# Reading a Nanobody's Grip on an Acyl Carrier Protein

One lysine stands out on this target: a positive charge at the edge of a patch made largely of small and greasy side chains. What should a binder place beside it, and what should cover the rest?

The target is the acyl carrier protein from Nostocaceae, a member of the family that carries growing acyl chains during fatty acid synthesis. The binder is a nanobody, which reaches its target mainly through three loops, CDR1, CDR2 and CDR3. All structures here are computed, not measured, and each reported effect rests on how a structure prediction model scores the interface. Whether any design binds is unknown.

Target sequence: MLAPVHEILAKLGAMNLSDRQAALISYLQEQIAQTLGINTWQLDIQQPLNYMGIDSLIAVKLRNRLRTDLKVDIAAVKFMEDSSITGLATQISEQLTAMTSVSQIPNWDEQELAQTNLSQQEWLEGEL
Starting nanobody: QVQLVESGGGLVRTGGSLRLSCAASGSNNYIIIAKWYRQAPGLQREWIATIFSYGRTDYASSVEGRFTGSRENEETVYLYLNNLEPEDTAVYYCEVLILKTLESYWGQGTQVTVSS

The two are predicted to dock like this:
């Protein structure tokens, strides 16, 4: 059974940044290794992606997988540049934070809470 | 469904060694992060080691140089306890974060007892 994307995003958003980074690294290792037909421990997470034999077709598959699984948009060329799995995970994590911040952009709820909670601002992580 | 199986505890003399095991049973239970904790009687649970899927390991200063974490495969991690001292006596727990669920699971704990 496939987990809904919003449930996945909620779980990643609830993780501390270190754990989220590790989850994204593991996800990328799995997707890249699976697509290349190699084992995950054969991938050096610090090595530039352009040394891993990712061609343009594979790069598009990986970009599309990220759009499907995580709703993040990473240009396919990024999988063929000198960034690493770790660097790509950071970029994805930043996009996820931006998506959460847009979903958390103050509306009546946060503005109202700020107005009524005189000395303390409380930022809600939740649905819009 | 993910079930976590811990093993490897026991009674050893000072200076002895043990290997603790933490395995996620079932299919396709890729461990993203395994964390080891211990709790001695009357004390708070103490983080001692973190093992990442990509091979990095971090240790608390209290055990660095004596304990070694390793990953056997995607579903199993070990903690090697070397040069054990009576102060290492505790219940040892693993907590694992699983990729397919993005949730953490705890083992039941395994007792390590180090005699003089």
């Amino acid at each position: 059974m496939l987990a809904p994307v919003h449930e996945i995003l909620a779980k990643l958003g609830a993780m501390n940044l270190s754990d989220r980074q590790a989850a994204l690294i593991s996800y990328l290792q799995e997707q890249i290794a699976q697509t290349l037909g190699i084992n995950t421990w054969q991938l050096d997470i610090q090595q530039p992606l352009n040394y891993m034999g990712i061609d343009s077709l594979i790069a598009v598959k990986l970009r599309n997988r990220l759009r499907t699984d995580l709703k993040v948009d990473i240009a396919a060329v990024k999988f063929m540049e000198d960034s690493s799995i770790t660097g790509l995970a950071t970029q994805i994590s930043e996009q996820l934070t931006a998506m959460t911040s847009v979903s958390q952009i103050p509306n009546w709820d946060e503005q109202e809470l700020a107005q009524t909670n005189l000395s303390q601002q409380e930022w809600l992580e939740g649905e819009l | 469904q993910v079930q976590l199986v811990e093993s490897g505890g026991g009674l050893v003399r000072t200076g002895g060694s043990l290997r603790l095991s933490c395995a996620a049973s079932g299919s396709n239970n890729y461990i993203i992060i395994a964390k080891w904790y211990r709790q001695a009687p009357g004390l708070q649970r103490e983080w001692i080691a973190t093992i990442f899927s990509y091979g990095r390991t971090d240790y608390a200063s209290s055990v660095e140089g004596r304990f070694t974490g390793s990953r056997e495969n995607e579903e199993t991690v070990y903690l090697y306890l070397n040069n054990l001292e009576p102060e290492d006596t505790a219940v040892y727990y693993c907590e694992v974060l699983i990729l397919k669920t993005l949730e953490s699971y705890w083992g039941q704990g395994t007792q390590v007892t180090v005699s003089s």

Residues are counted sequentially along each chain, not by an antibody scheme. The lysine is the target's Lys11. In the starting model, the binder's Glu103 forms a salt bridge with it, and the binder's Lys35 does the same with the target's Asp19. Between these charges lie the target's Ala22, Ala23, Ser26 and Tyr27. Each mutant below is compared with the running best, which at first is the starting nanobody.

## 1. S53N with L99Y

Problem: In CDR2, Ser53 becomes Asn; in CDR3, Leu99 becomes Tyr. Do larger, polar side chains suit these places?

Solution: The mutant is predicted to be helpful and becomes the running best. Ser53 had a hydrogen bond to the target's Ser26. Asn53 keeps it, adds one to the backbone of Ala22 and rests against that alanine. Leu99 touched only Tyr27, whereas Tyr99 also reaches Ser26 and Glu30, with a hydrogen bond to Glu30. Probably the added size and polarity help, though the two replacements are not separated.

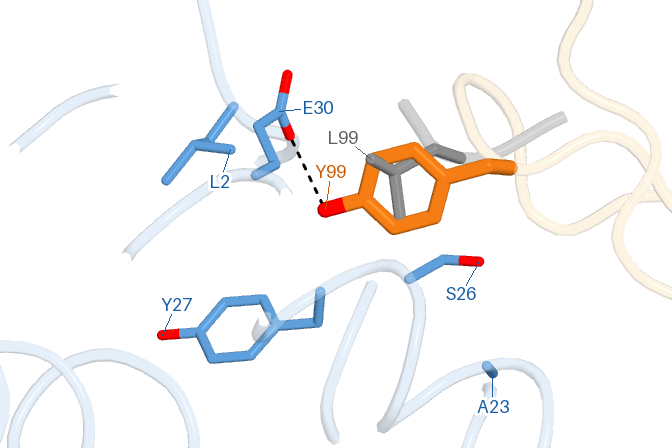
Close-up of L99Y, with the old side chain gray, the new one orange and the target's residues, including Ser26, Tyr27 and Glu30, blue. Dashes in these pictures mark polar contacts in a single prediction; only those that persist from model to model count as bonds in the text.

## 2. Y30F with I33N

Problem: Both replacements fall in CDR1. Tyr30 loses its hydroxyl as Phe, and greasy Ile33 becomes polar Asn. Can this loop afford either change?

Solution: By the score this mutant is inferior, so the running best stays. Tyr30 lay against the target's Ser26 and Trp41 and hydrogen-bonded to Gln29; Phe30 is left with only a faint contact to Thr40. Asn33 gains a hydrogen bond to Asp19 but gives up Ile33's contact with Ala22. The likely cost is lost contact area, which one new polar bond does not repay.

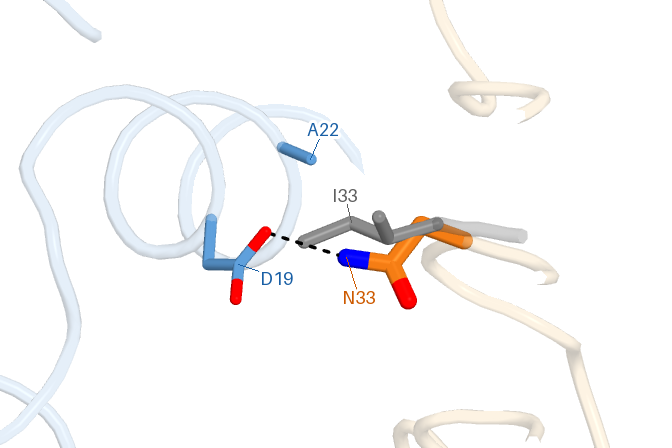
Close-up of I33N beside the target's Asp19 and Ala22.

## 3. K35R with Y54W

Problem: Lys35, at the end of CDR1, becomes Arg, keeping its charge. Tyr54 in CDR2 becomes the bulkier Trp. Is more of the same kind of side chain an advantage?

Solution: It is not, by the score: the mutant is predicted to be harmful and is set aside. Arg35 keeps the salt bridge with the target's Asp19. Trp54 still covers Ala22 and Ile25 and adds Ile45, but Tyr54's hydrogen bond to the backbone of Ser18 is gone, and the whole binder shifts. Trp's extra bulk may be what disturbs the fit.

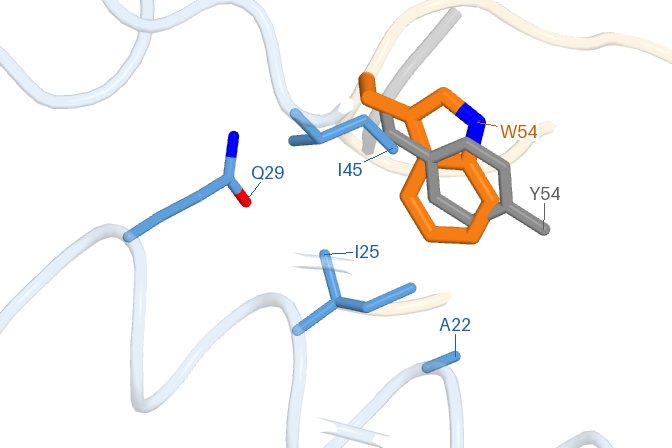
Close-up of Y54W, the old binder laid onto the new pose, with the target's Ala22, Ile25, Gln29 and Ile45.

## 4. Y99V with L102F

Problem: Two CDR3 positions change in opposite directions: Tyr99 shrinks to Val, while Leu102 grows to Phe. Does one make up for the other?

Solution: The score puts this mutant below the running best, which is kept. Val99 retains only a light touch on the target's Ser26, losing Tyr27 and Glu30. Phe102 holds Ile8 and Lys11 and gains Met15 and Ala23. Since the contacts at 102 grow, the small Val99 is the likelier weakness, though this mutant alone cannot prove it.

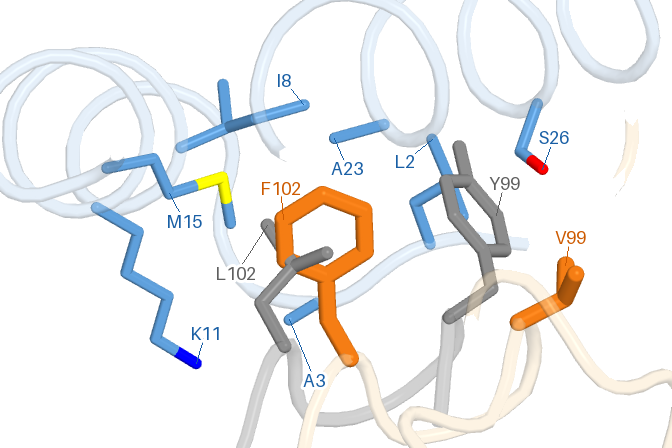
Close-up of Y99V and L102F near the target's Ile8, Lys11, Met15, Ala23 and Ser26.

## 5. K100I with T101D

Problem: In CDR3, charged Lys100 becomes greasy Ile, and neutral Thr101 becomes acidic Asp. How does the loop take a swap of character at two neighbors?

Solution: Very badly, by the score; this mutant is far inferior and is dropped. Ile100 now rests against the target's Met1, which Lys100 only grazed. Asp101 keeps the hydrogen bond from the binder's backbone to Lys11. In CDR2, Tyr54 and Arg56 lose their hydrogen bonds to Ser18. The contacts do not explain so large a drop.

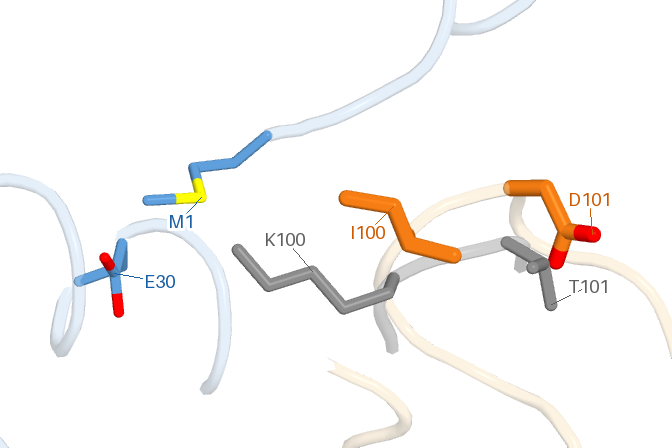
Close-up of K100I and T101D with the target's Met1 and Glu30.

## 6. Y30R with Y54D

Problem: Two tyrosines give way to charges: Tyr30 in CDR1 becomes Arg, and Tyr54 in CDR2 becomes Asp. Can charge stand in for an aromatic ring?

Solution: Here it can: the mutant is superior by the score and becomes the running best. Arg30 forms a salt bridge with the target's Glu30, hydrogen-bonds to the backbone of Ser26 and lies against Thr40. Asp54 keeps only Ile25 of Tyr54's contacts. Opposite charges make Arg30 the easier gain to understand, but the pair was scored together.

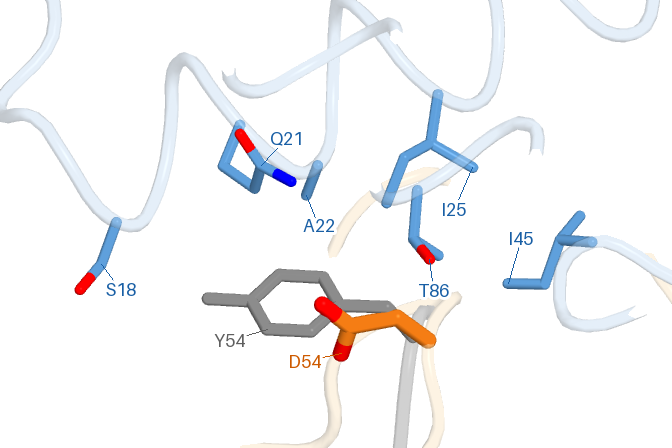
Close-up of Y54D with the target's Ser18, Gln21, Ala22 and Ile25.

## 7. Y99L with T101D

Problem: In CDR3, Tyr99 becomes Leu and Thr101 becomes Asp. Is a greasy side chain at 99 enough if an acid joins the loop nearby?

Solution: The mutant is predicted to be harmful, and the running best stands. Leu99 still touches the target's Ser26, Tyr27 and Glu30, just as Tyr99 did. Asp101 gains a backbone hydrogen bond to Lys11, where Thr101 had only a glancing contact. Nothing in this list accounts for the loss; Leu's lack of a ring and hydroxyl is a possible reason.

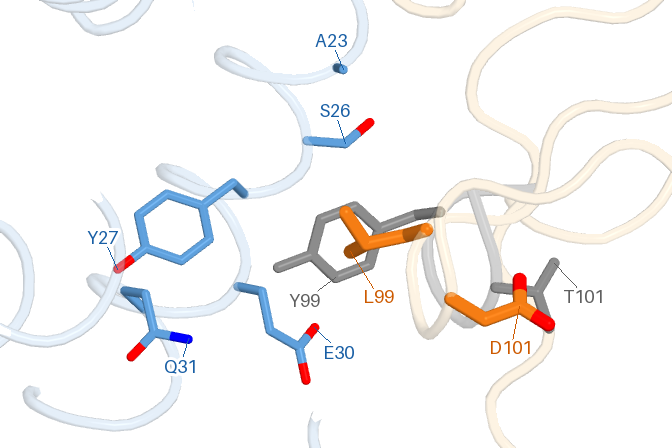
Close-up of Y99L and T101D with the target's Ser26, Tyr27 and Glu30.

## 8. I32F with R56D

Problem: Ile32 in CDR1 grows into Phe, and Arg56 in CDR2 has its charge reversed as Asp. Is there room for the ring, and does the sign of the charge matter?

Solution: This mutant is far inferior, and the model no longer places the binder with confidence, so its contacts cannot be read. It is not kept. In the running best, Ile32 sits against the target's Ala22, Ala23 and Ser26, and Arg56 hydrogen-bonds to Ser18. Phe's bulk and the lost Arg are both plausible causes, and neither is isolated.

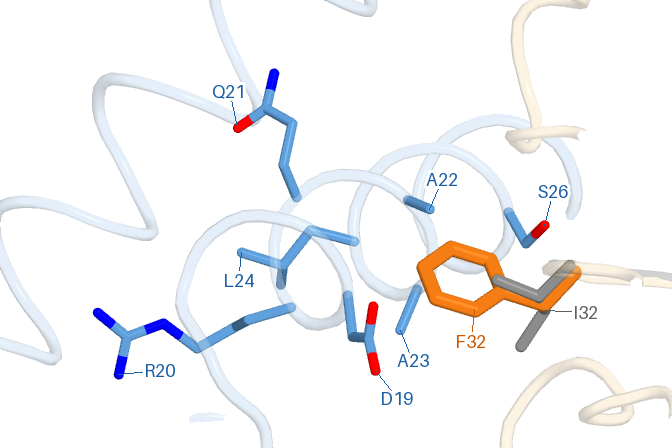
Close-up of I32F, the mutant laid onto the earlier design's pose, with the target's Ala22, Ala23 and Ser26.

## 9. I32V with T101D

Problem: Ile32 in CDR1 is trimmed to Val, and Thr101 in CDR3 becomes Asp. What do a slightly smaller side chain and a new acid do together?

Solution: They are predicted to be helpful, and this mutant becomes the running best. Val32 keeps the target's Ala22 and Ala23 but lets go of Ser26. Asp101 makes a backbone hydrogen bond to Lys11, and its negative charge plausibly suits that lysine. How the gain divides between the two is unknown.

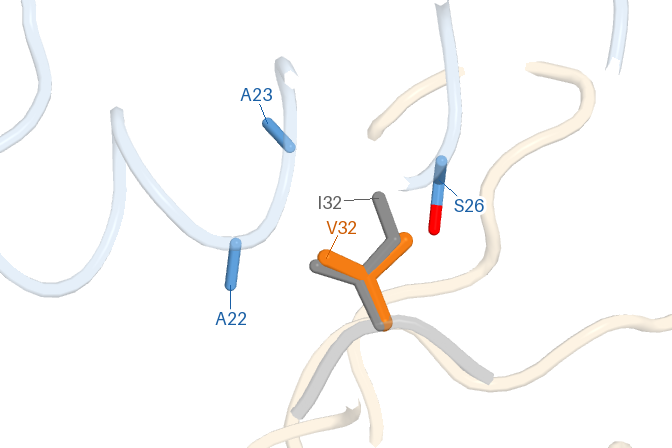
Close-up of I32V against the target's Ala22, Ala23 and Ser26.

## 10. K35R with L102F

Problem: Lys35 becomes Arg, and Leu102 in CDR3 becomes Phe. Both have appeared before with other partners; what happens when they are paired?

Solution: Almost nothing: the mutant is predicted to be harmless, level with the running best, which is retained. Arg35 keeps the salt bridge with the target's Asp19. Phe102 keeps Val5, Ile8, Lys11 and Met15, and adds Ala23. Charge is preserved at one site and greasiness at the other, which probably explains the tie.

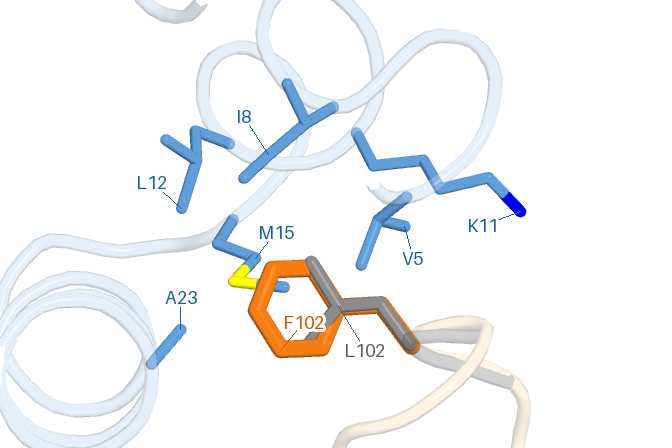
Close-up of L102F with the target's Val5, Ile8, Lys11, Met15 and Ala23.

## 11. I33T with Y99L

Problem: Ile33 in CDR1 becomes the smaller, polar Thr, and Tyr99 in CDR3 becomes Leu. Can the interface spare both originals?

Solution: The score falls heavily, so the mutant is rejected as far inferior. Thr33 hydrogen-bonds to the target's Asp19 but loses Ala22. Leu99 keeps Ser26 and Tyr27 but not Val5 or Glu30. Less greasy cover at 33 and a smaller side chain at 99 may both contribute.

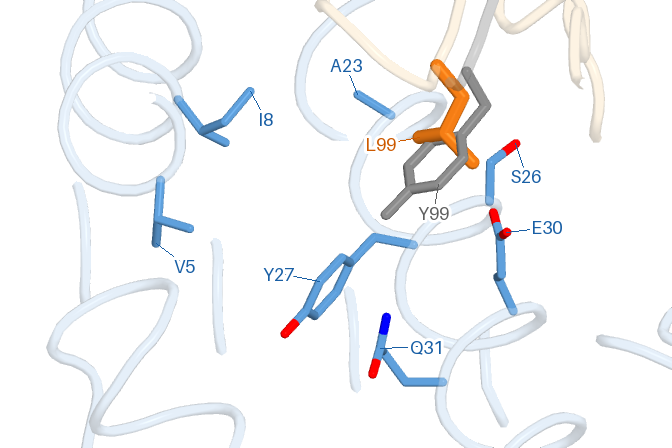
Close-up of Y99L with the target's Val5, Ser26, Tyr27 and Glu30.

## 12. Y99W with L102D

Problem: In CDR3, Tyr99 becomes Trp, a larger aromatic, and Leu102 becomes acidic Asp. Will the loop accept them?

Solution: The mutant is predicted to be strongly harmful, and the running best remains. Trp99 gains the target's Ala23 but loses Val5 and Glu30. Asp102 abandons Leu102's greasy contacts and sits near Glu7, another negative charge. Glu103 also loses its salt bridge with Lys11, while Lys100 gains one with Glu30. Repulsion at 102 is a reasonable suspect.

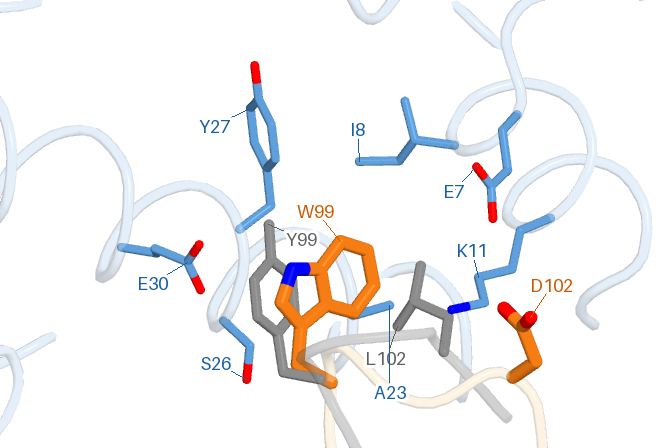
Close-up of Y99W and L102D with the target's Glu7, Lys11, Ser26 and Tyr27.

## 13. N29S with Y99L

Problem: Asn29 in CDR1 becomes Ser, and Tyr99 becomes Leu. How much rides on each position?

Solution: This mutant is inferior by the score and goes no further. Neither Asn29 nor Ser29 has a steady contact with the target. Leu99 holds Ser26, Tyr27 and Glu30 but loses Val5. With position 29 away from the interface, Y99L is the likelier source of the harm.

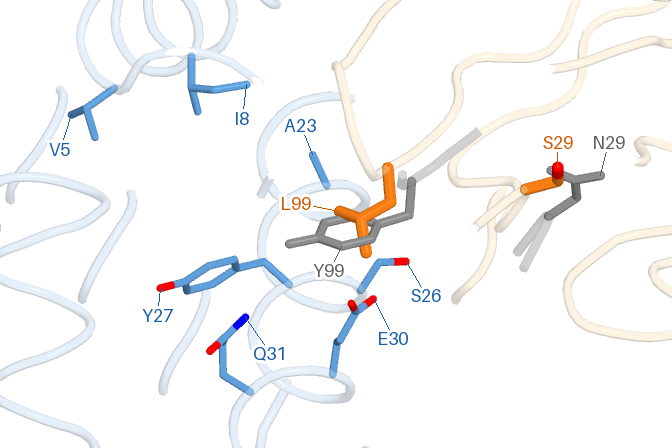
Close-up of Y99L with the target's Val5, Ser26, Tyr27 and Glu30.

## 14. V32I with D54N

Problem: Val32 in CDR1 returns to Ile, and Asp54 in CDR2 becomes Asn, similar in size but uncharged. Are such mild changes noticed?

Solution: They are: the mutant is predicted to be harmful, and the running best holds. Ile32 touches the target's Ala22 and Ala23, exactly as Val32 did. Asn54 has only weak contacts around Ile25, and Arg56 loses its hydrogen bond to the backbone of Ser18. The contacts do not settle which replacement is to blame.

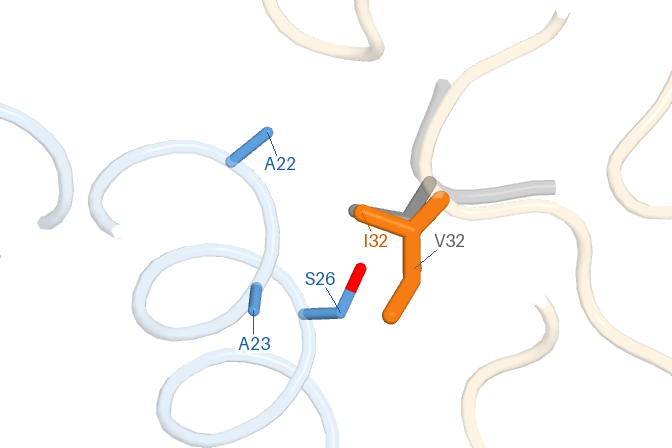
Close-up of V32I against the target's Ala22, Ala23 and Ser26.

## 15. Y99V with L102F

Problem: This CDR3 pair returns, now in a binder that also carries Arg30, Val32, Asp54 and Asp101. Does the new setting change the answer?

Solution: The pair is far inferior to the running best and is not adopted. Val99 touches only the target's Ser26, losing Val5, Tyr27 and Glu30. Phe102 keeps Ile8 and Lys11 and gains Ala23 and Tyr27, but loses Val5 and Met15. As L102F was harmless beside K35R, the small Val99 is again the likelier cause.

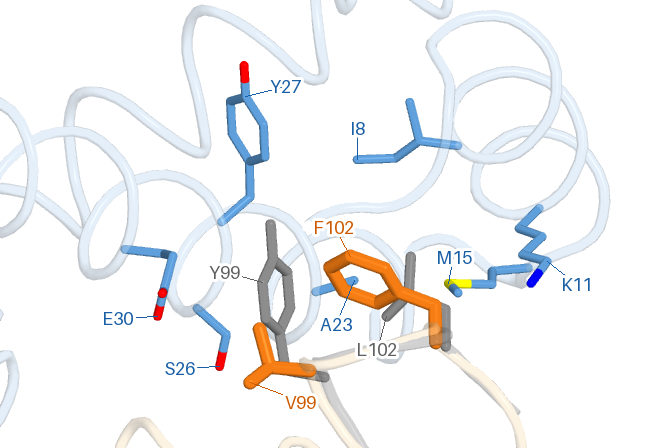
Close-up of Y99V and L102F with the target's Ile8, Lys11, Met15, Ser26 and Tyr27.

## 16. F52V with Y99F

Problem: Phe52 in CDR2 shrinks to Val, and Tyr99 loses only its hydroxyl as Phe. Which matters more, the ring or what it carries?

Solution: The mutant is inferior by the score, and the running best is unchanged. Phe99 keeps the target's Ser26, Tyr27 and Glu30 but not Val5. Val52 gives up Phe52's contact with Ser18 for a slight one with Ala22. Lost bulk at 52 or the missing hydroxyl at 99 could be responsible; the pair cannot say which.

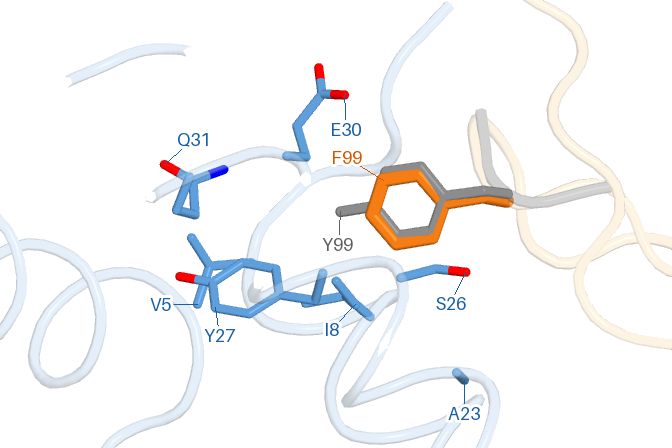
Close-up of Y99F with the target's Val5, Ser26, Tyr27 and Glu30.

## The overall best

The best design is the mutant of I32V with T101D, which also carries S53N, L99Y, Y30R and Y54D. Its score is far superior to that of the starting nanobody.

Final nanobody: QVQLVESGGGLVRTGGSLRLSCAASGSNNRIVIAKWYRQAPGLQREWIATIFNDGRTDYASSVEGRFTGSRENEETVYLYLNNLEPEDTAVYYCEVLIYKDLESYWGQGTQVTVSS

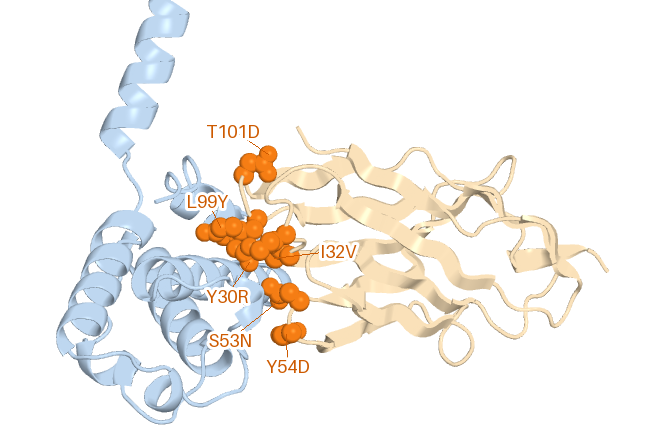
The whole final complex, target pale blue and binder pale orange, with the side chains that differ from the start shown as orange spheres.

## What this target wants from a binder

Around the target's Lys11, the predictions favor acid beside grease. Glu103 supplies a salt bridge, and Asp101 is accepted in the best design. Position 102 wants a greasy side chain, Leu or Phe; Asp there, near Glu7, appeared in a far inferior mutant.

Position 99 favors Tyr against Ser26, Tyr27 and Glu30. Every mutant with Val, Leu, Trp or Phe there scored worse, though always with a second replacement. Lys100 is best left alone: its one change, to Ile, came in a far inferior pair.

At the target's Asp19, position 35 wants a positive charge, and either Lys or Arg keeps the salt bridge. Beside it, the predictions favor greasy Ile33 over Asn or Thr, and a compact Val32 facing the alanines; Phe32 is a risk.

At the edges, Arg30 suits Glu30, Asn53 suits Ala22 and Ser26, and Arg56 can bond to Ser18. Asp54 belongs to the best design, though the contacts do not show why. Phe52 is favored over Val, with the same doubt that comes from paired changes. Above all, the predictions warn against shrinking Tyr99, placing polar side chains at 33, and putting negative charge near Glu7.